# Substitutions at an antibody Fv interface

The target is a dinitrogenase iron-molybdenum cofactor biosynthesis domain-containing protein from Lachnospiraceae.

Target sequence: MKKIAITVNNENDNIYWQFGHCPRFKVFEVNDENHIVSYGYLPAGDDQGGQKLEAMVQNDVSVIISEGMGPGVVDKIEEEGLSIDVYAGVKGKADDAIIKYLAGMLEDDLLTVH

Starting Fv, numbered sequentially along each chain: VH: EVQLVESGGGLVQPKGSLKLSCAASGFTFSKREMNWVRQAPGKGLEWVARIRPKTSNYVTYYADSVKDRFTISRDDSQSMLYLQMNNLKTEDTAMYYCVRDIAGYWGQGTSVTVSS VL: DIQMTQSPASLSASVGETVTITCRASGNIGYNLAWFQQKQGKSPQLLVYNAFDLKDGVPSRFSGSGSGTQYSLKINSLQPEDFGSYYCQHGYTTPLTFGGGTKLEIK

All structures and outcomes here come from computed predictions of the interface, not from measurements.

## VL framework position 49

Trial 1 combined VL Y49W in the framework with VL Y92S in CDR-L3 and was predicted to be very harmful. VL Y49 had rested against target A103 and M105, where a helix runs into a loop. VL Y92 had packed against target H35 and hydrogen-bonded to it through its own backbone. The variant could not be placed reliably on the target. Serine may have given up useful packing, but the pair could not show which substitution was responsible.

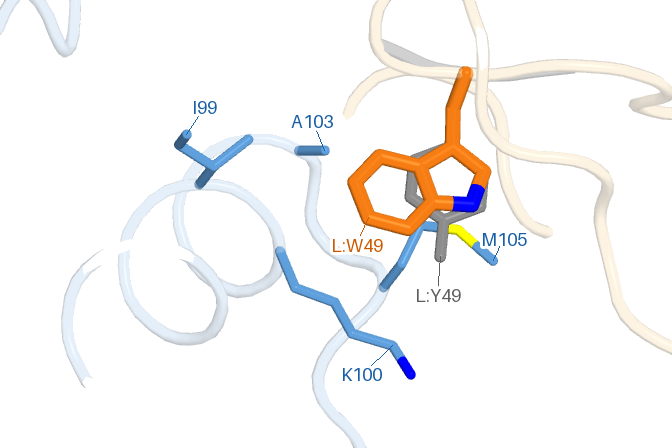
VL Y49W overlaid on the earlier pose, with the old side chain gray, the new one orange, and target I99, K100, A103 and M105 blue. Dashes in these pictures mark polar contacts in a single prediction; the text goes by what most predictions agree on, which may be fewer bonds.

Trial 2 paired VH Y105R in CDR-H3 with VL Y49R, and it too was predicted to be strongly harmful. VH Y105 had hydrogen-bonded to target E107. No dependable complex emerged to show what either arginine did, though a charge may have suited the nonpolar target A103 and M105 poorly.

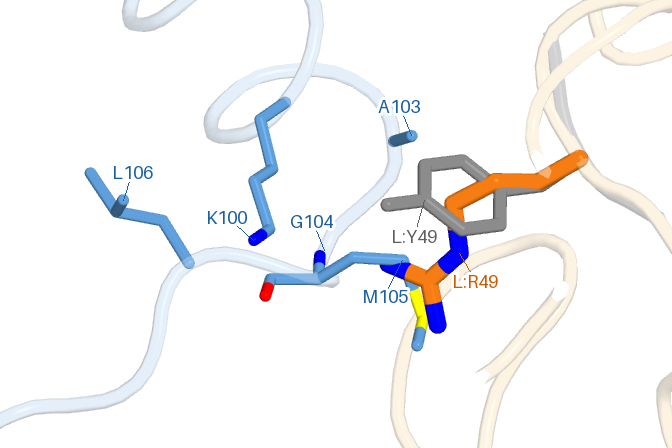
VL Y49R overlaid on the earlier pose, near target K100, A103 and M105.

In trial 3, VH R50I in CDR-H2 and VL Y49D were predicted to be severely harmful. VH R50 had only grazed target D32, E33 and N34, and the variant's placement was uncertain. Burying aspartate against a nonpolar patch is generally costly, but removing the arginine could also have mattered. The starting Fv remained the working design.

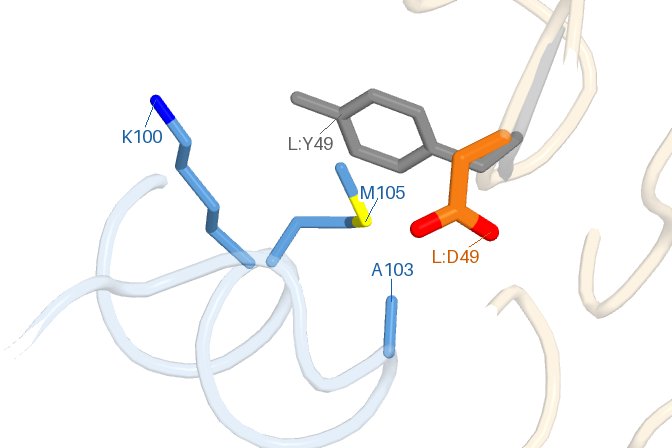
VL Y49D overlaid on the earlier pose, beside target K100, A103 and M105.

## The VH loops and the target's acidic residues

Trial 4 made VH K54R in CDR-H2, which was predicted to be helpful. The lysine had no consistent partner, whereas arginine formed a salt bridge with D85 on a target strand, probably thanks to its longer reach and broader charged group. VH T55 also gained a hydrogen bond to target K2. In exchange, VH R52 lost its packing and salt bridge with target D32, and VH K31 stopped packing against target D108. The substitution entered the working design.

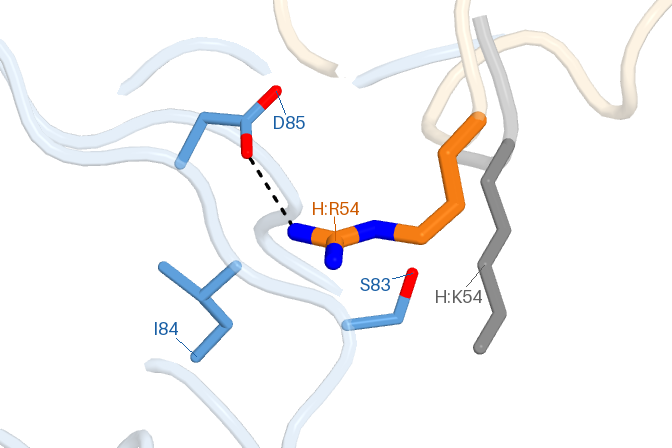
VH K54R with target S83, I84 and D85.

VH E33H in CDR-H1, tested in trial 5, was predicted to be very harmful and was dropped. The glutamate had only brushed target N34 in the working design, so direct contacts did not explain why the variant lacked a reliable binding mode. The acid may have helped organize the arginine-rich VH loops.

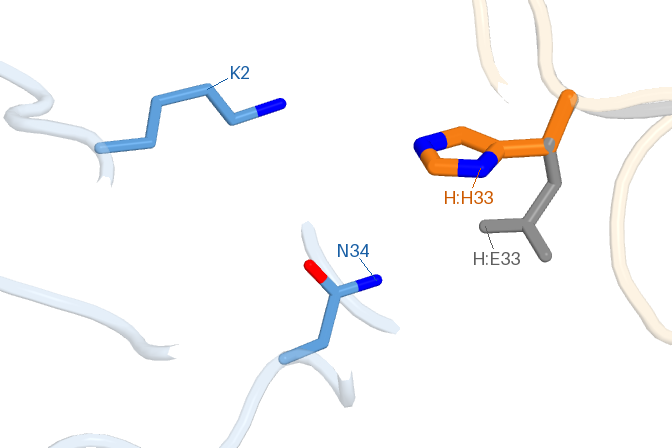
VH E33H overlaid on the earlier pose, near target K2 and N34.

Trial 6 introduced VH G104F in CDR-H3, with a strongly harmful predicted effect. The glycine had made marginal contact with target M105, and the variant had no convincing placement. Perhaps the ring did not fit, or the loop needed glycine's backbone freedom. Glycine stayed.

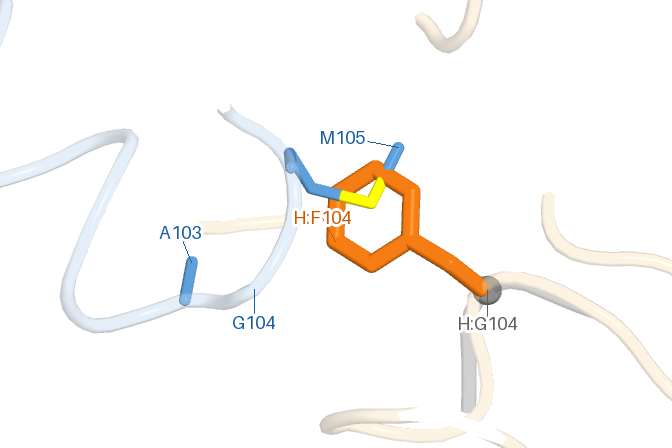
VH G104F overlaid on the earlier pose, beside target A103, G104 and M105.

For trial 7, VH R100F in CDR-H3 came with VL T93I in CDR-L3, a combination predicted to be highly harmful. VH R100 had formed a salt bridge with target E107, and VL T93 a hydrogen bond with target E33. Neither nonpolar replacement could supply such bonds, a plausible reason why no trustworthy complex was found. Neither was kept.

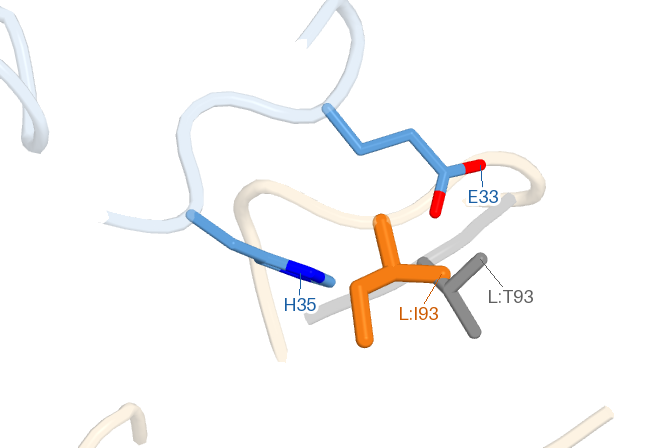
VL T93I overlaid on the earlier pose, near target E33 and H35.

## CDR-H1 and CDR-H2 around target D108 and K2

Trial 8 brought together VH K31Y in CDR-H1 and VH T55S in CDR-H2 and was predicted to be very helpful. Like the lysine, the tyrosine lay against target D85 and Y87 and hydrogen-bonded to the backbone of target V86, but it traded the salt bridge with target D108 for packing. VH S55 preserved the hydrogen bond to target K2 while giving up threonine's packing against target S62.

Elsewhere, VH T28 gained a hydrogen bond to target D108, and VL N50 lost one to the backbone of target I99. The broad ring may have covered the strand better than a flexible lysine, although its contribution was not isolated here. Both substitutions were carried forward.

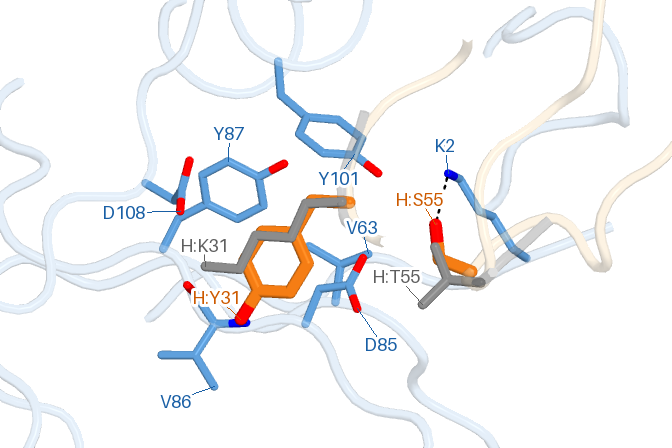
VH K31Y and VH T55S with target K2, D85, V86, Y87 and D108.

In trial 9, VH T28Y in CDR-H1 was predicted to be harmless, leaving things about level. Threonine's hydrogen bond to target D108 gave way to one from the tyrosine backbone, plus packing against target D108 and L110. VH R32 lost its salt bridge with target E107, possibly cancelling the gain. The working design did not change.

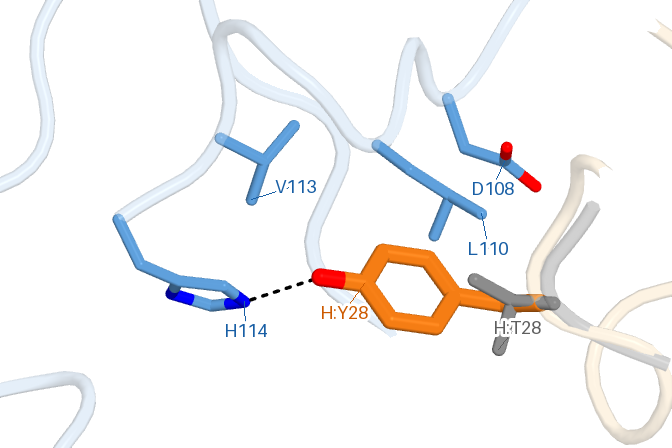
VH T28Y with target D108, L110, V113 and H114.

Trial 10 changed two CDR-H2 residues, VH R50F and VH S55G, and the predicted result was very harmful. VH R50 had scarcely reached target E33, while VH S55 had hydrogen-bonded to target K2. The new contacts could not be modelled with confidence. Losing the serine hydroxyl may have hurt, as may replacing VH R50 with a hydrophobic residue, a feature shared with trial 3. The pair was discarded.

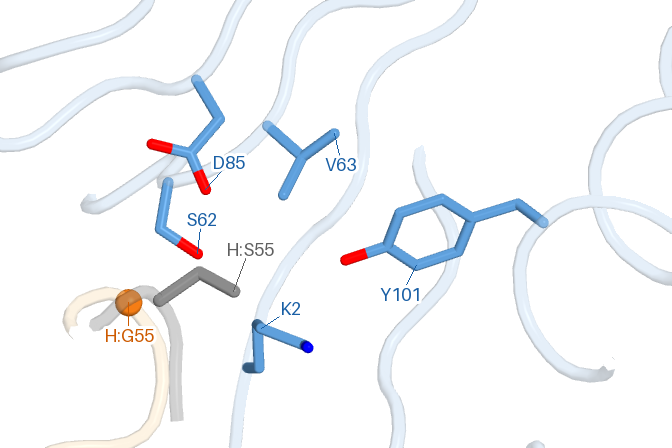
VH S55G with target K2, S62, V63 and D85.

## CDR-L3 and CDR-H2 around the target's D32 to H35 loop

VL T93H and VL T94R, both in CDR-L3, made up trial 11 and were predicted to be strongly harmful. Both threonines had hydrogen-bonded to target E33. The histidine bonded to that residue's backbone and packed against target E33 and H35, but the arginine found no lasting partner despite the nearby acid. VL Y92 also lost its hold on target H35, while VH I102 gained packing against target A103. Small hydroxyl side chains seemed to fit this loop better, and both threonines stayed.

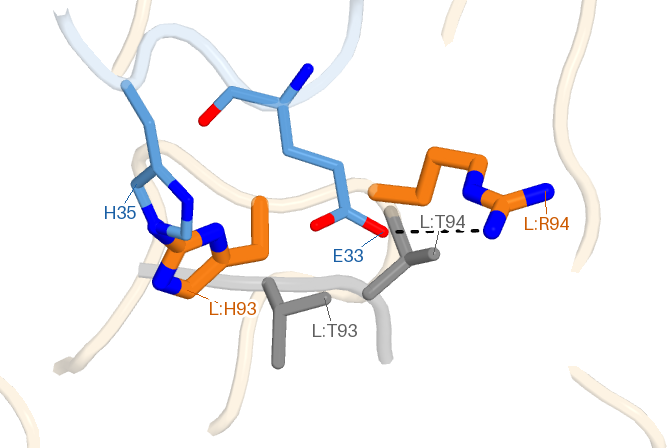
VL T93H and VL T94R with target E33 and H35.

Trial 12 tested VH S55I with VH S56D in CDR-H2, which was predicted to be harmful. Both serines had hydrogen-bonded to target K2. Isoleucine instead leaned on target S62 and D85, and aspartate packed against target K2 and formed a salt bridge with it. Meanwhile, VH R52 lost its hydrogen bond to the backbone of target D32, and VL T94 its bonds to target E33. Those losses may have outweighed the new charge pair, and the serines were retained.

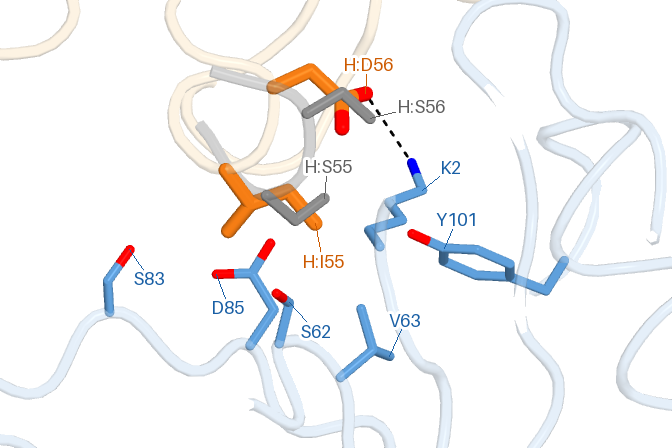
VH S55I and VH S56D with target K2, S62 and D85.

In trial 13, VH Y105M in CDR-H3 and VL Y92K in CDR-L3 had a harmful predicted effect and were set aside. VH Y105 had only skimmed target E107, and methionine made no regular contact. VL K92 preserved both the packing and the backbone-mediated hydrogen bond with target H35. These small contact differences did not explain the decline.

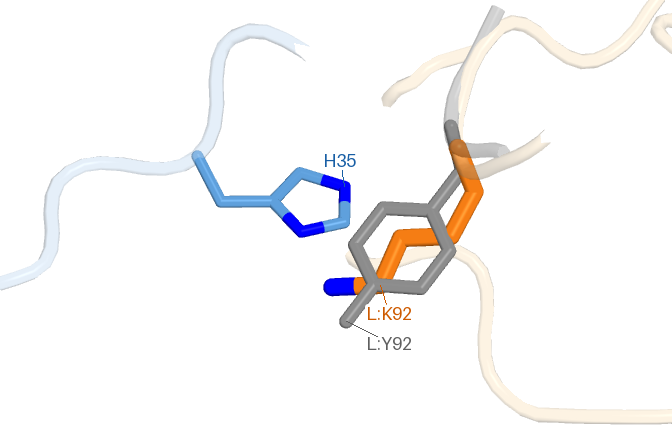
VL Y92K with target H35.

## CDR-H1 and the VL framework along the target's C-terminal region

Trial 14 combined VH T28H with VL Y49W and was predicted to be helpful. Histidine kept the hydrogen bond to target D108 and added packing against target D108 and L110. Tryptophan still covered target A103 and M105 and also reached target K100. Wider coverage at either site could explain the gain, and both joined the working design. Tryptophan was therefore tolerated here, pointing suspicion in trial 1 toward VL Y92S, though the surrounding sequence had changed too.

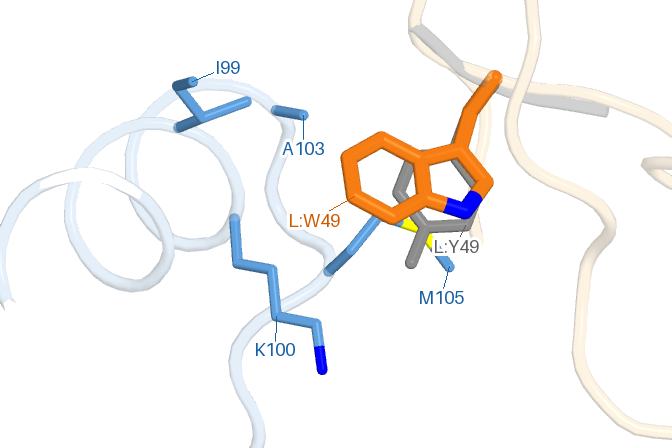
VL Y49W with target I99, K100, A103 and M105.

Trial 15 made VH Y31Q alone, a substitution predicted to be harmful. Glutamine still lay against target D85 and Y87, and its backbone hydrogen-bonded to the latter. However, it lost tyrosine's packing against target D108 and the bond to the backbone of target V86. This suggested that the tyrosine contributed in its own right, and it was kept.

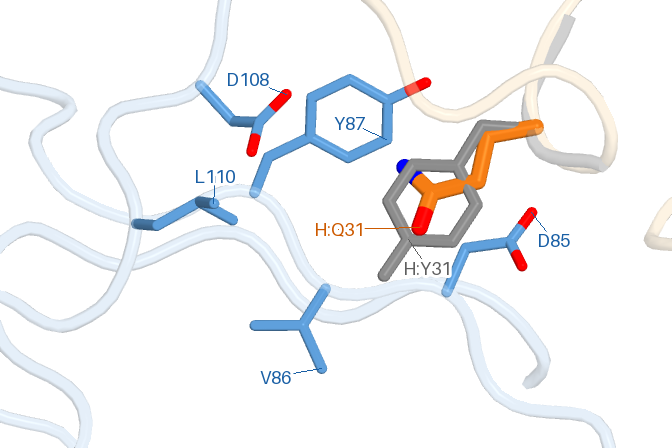
VH Y31Q with target D85, V86, Y87 and D108.

## The whole interface

The best design came from trial 14 and carried VH T28H, K31Y, K54R and T55S, plus VL Y49W. Together these were predicted to be very helpful relative to the start, and the interface was modelled with confidence.

Final sequences: VH: EVQLVESGGGLVQPKGSLKLSCAASGFHFSYREMNWVRQAPGKGLEWVARIRPRSSNYVTYYADSVKDRFTISRDDSQSMLYLQMNNLKTEDTAMYYCVRDIAGYWGQGTSVTVSS VL: DIQMTQSPASLSASVGETVTITCRASGNIGYNLAWFQQKQGKSPQLLVWNAFDLKDGVPSRFSGSGSGTQYSLKINSLQPEDFGSYYCQHGYTTPLTFGGGTKLEIK

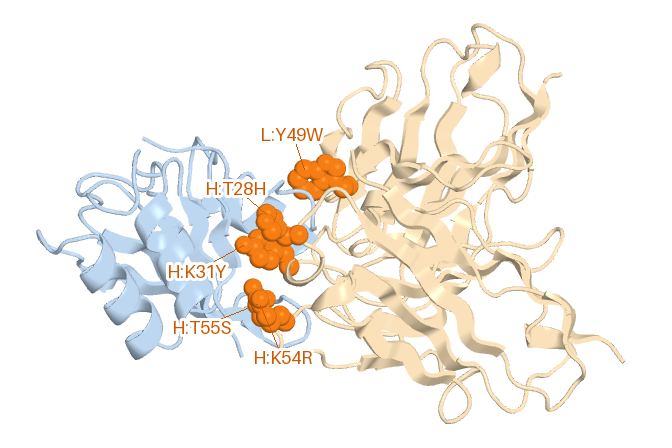
The final complex, with the target pale blue, the binder pale orange, and side chains that differ from the start as orange spheres.

The predictions favored tyrosine at VH 31 across the target's D85 to Y87 strand, and arginines facing its acids: VH R54 at target D85, VH R100 at target E107, and VH R32 at target E107 and D108. They favored small hydroxyl residues at the polar sites, with VH S55 and S56 at target K2, and VL T93 and T94 at target E33. Rings supplied further packing: VL Y92 on target H35 and, supported only as a pair, VH H28 by target D108 and L110 with VL W49 over target K100, A103 and M105.

The predictions disfavored histidine at VH 33 and phenylalanine at VH 104, even though the original residues there hardly contacted the target. On the less certain evidence of paired substitutions, they also argued against a charge at VL 49, hydrophobic replacements for VH R50 or R100, and bulkier side chains at the serine and threonine pairs.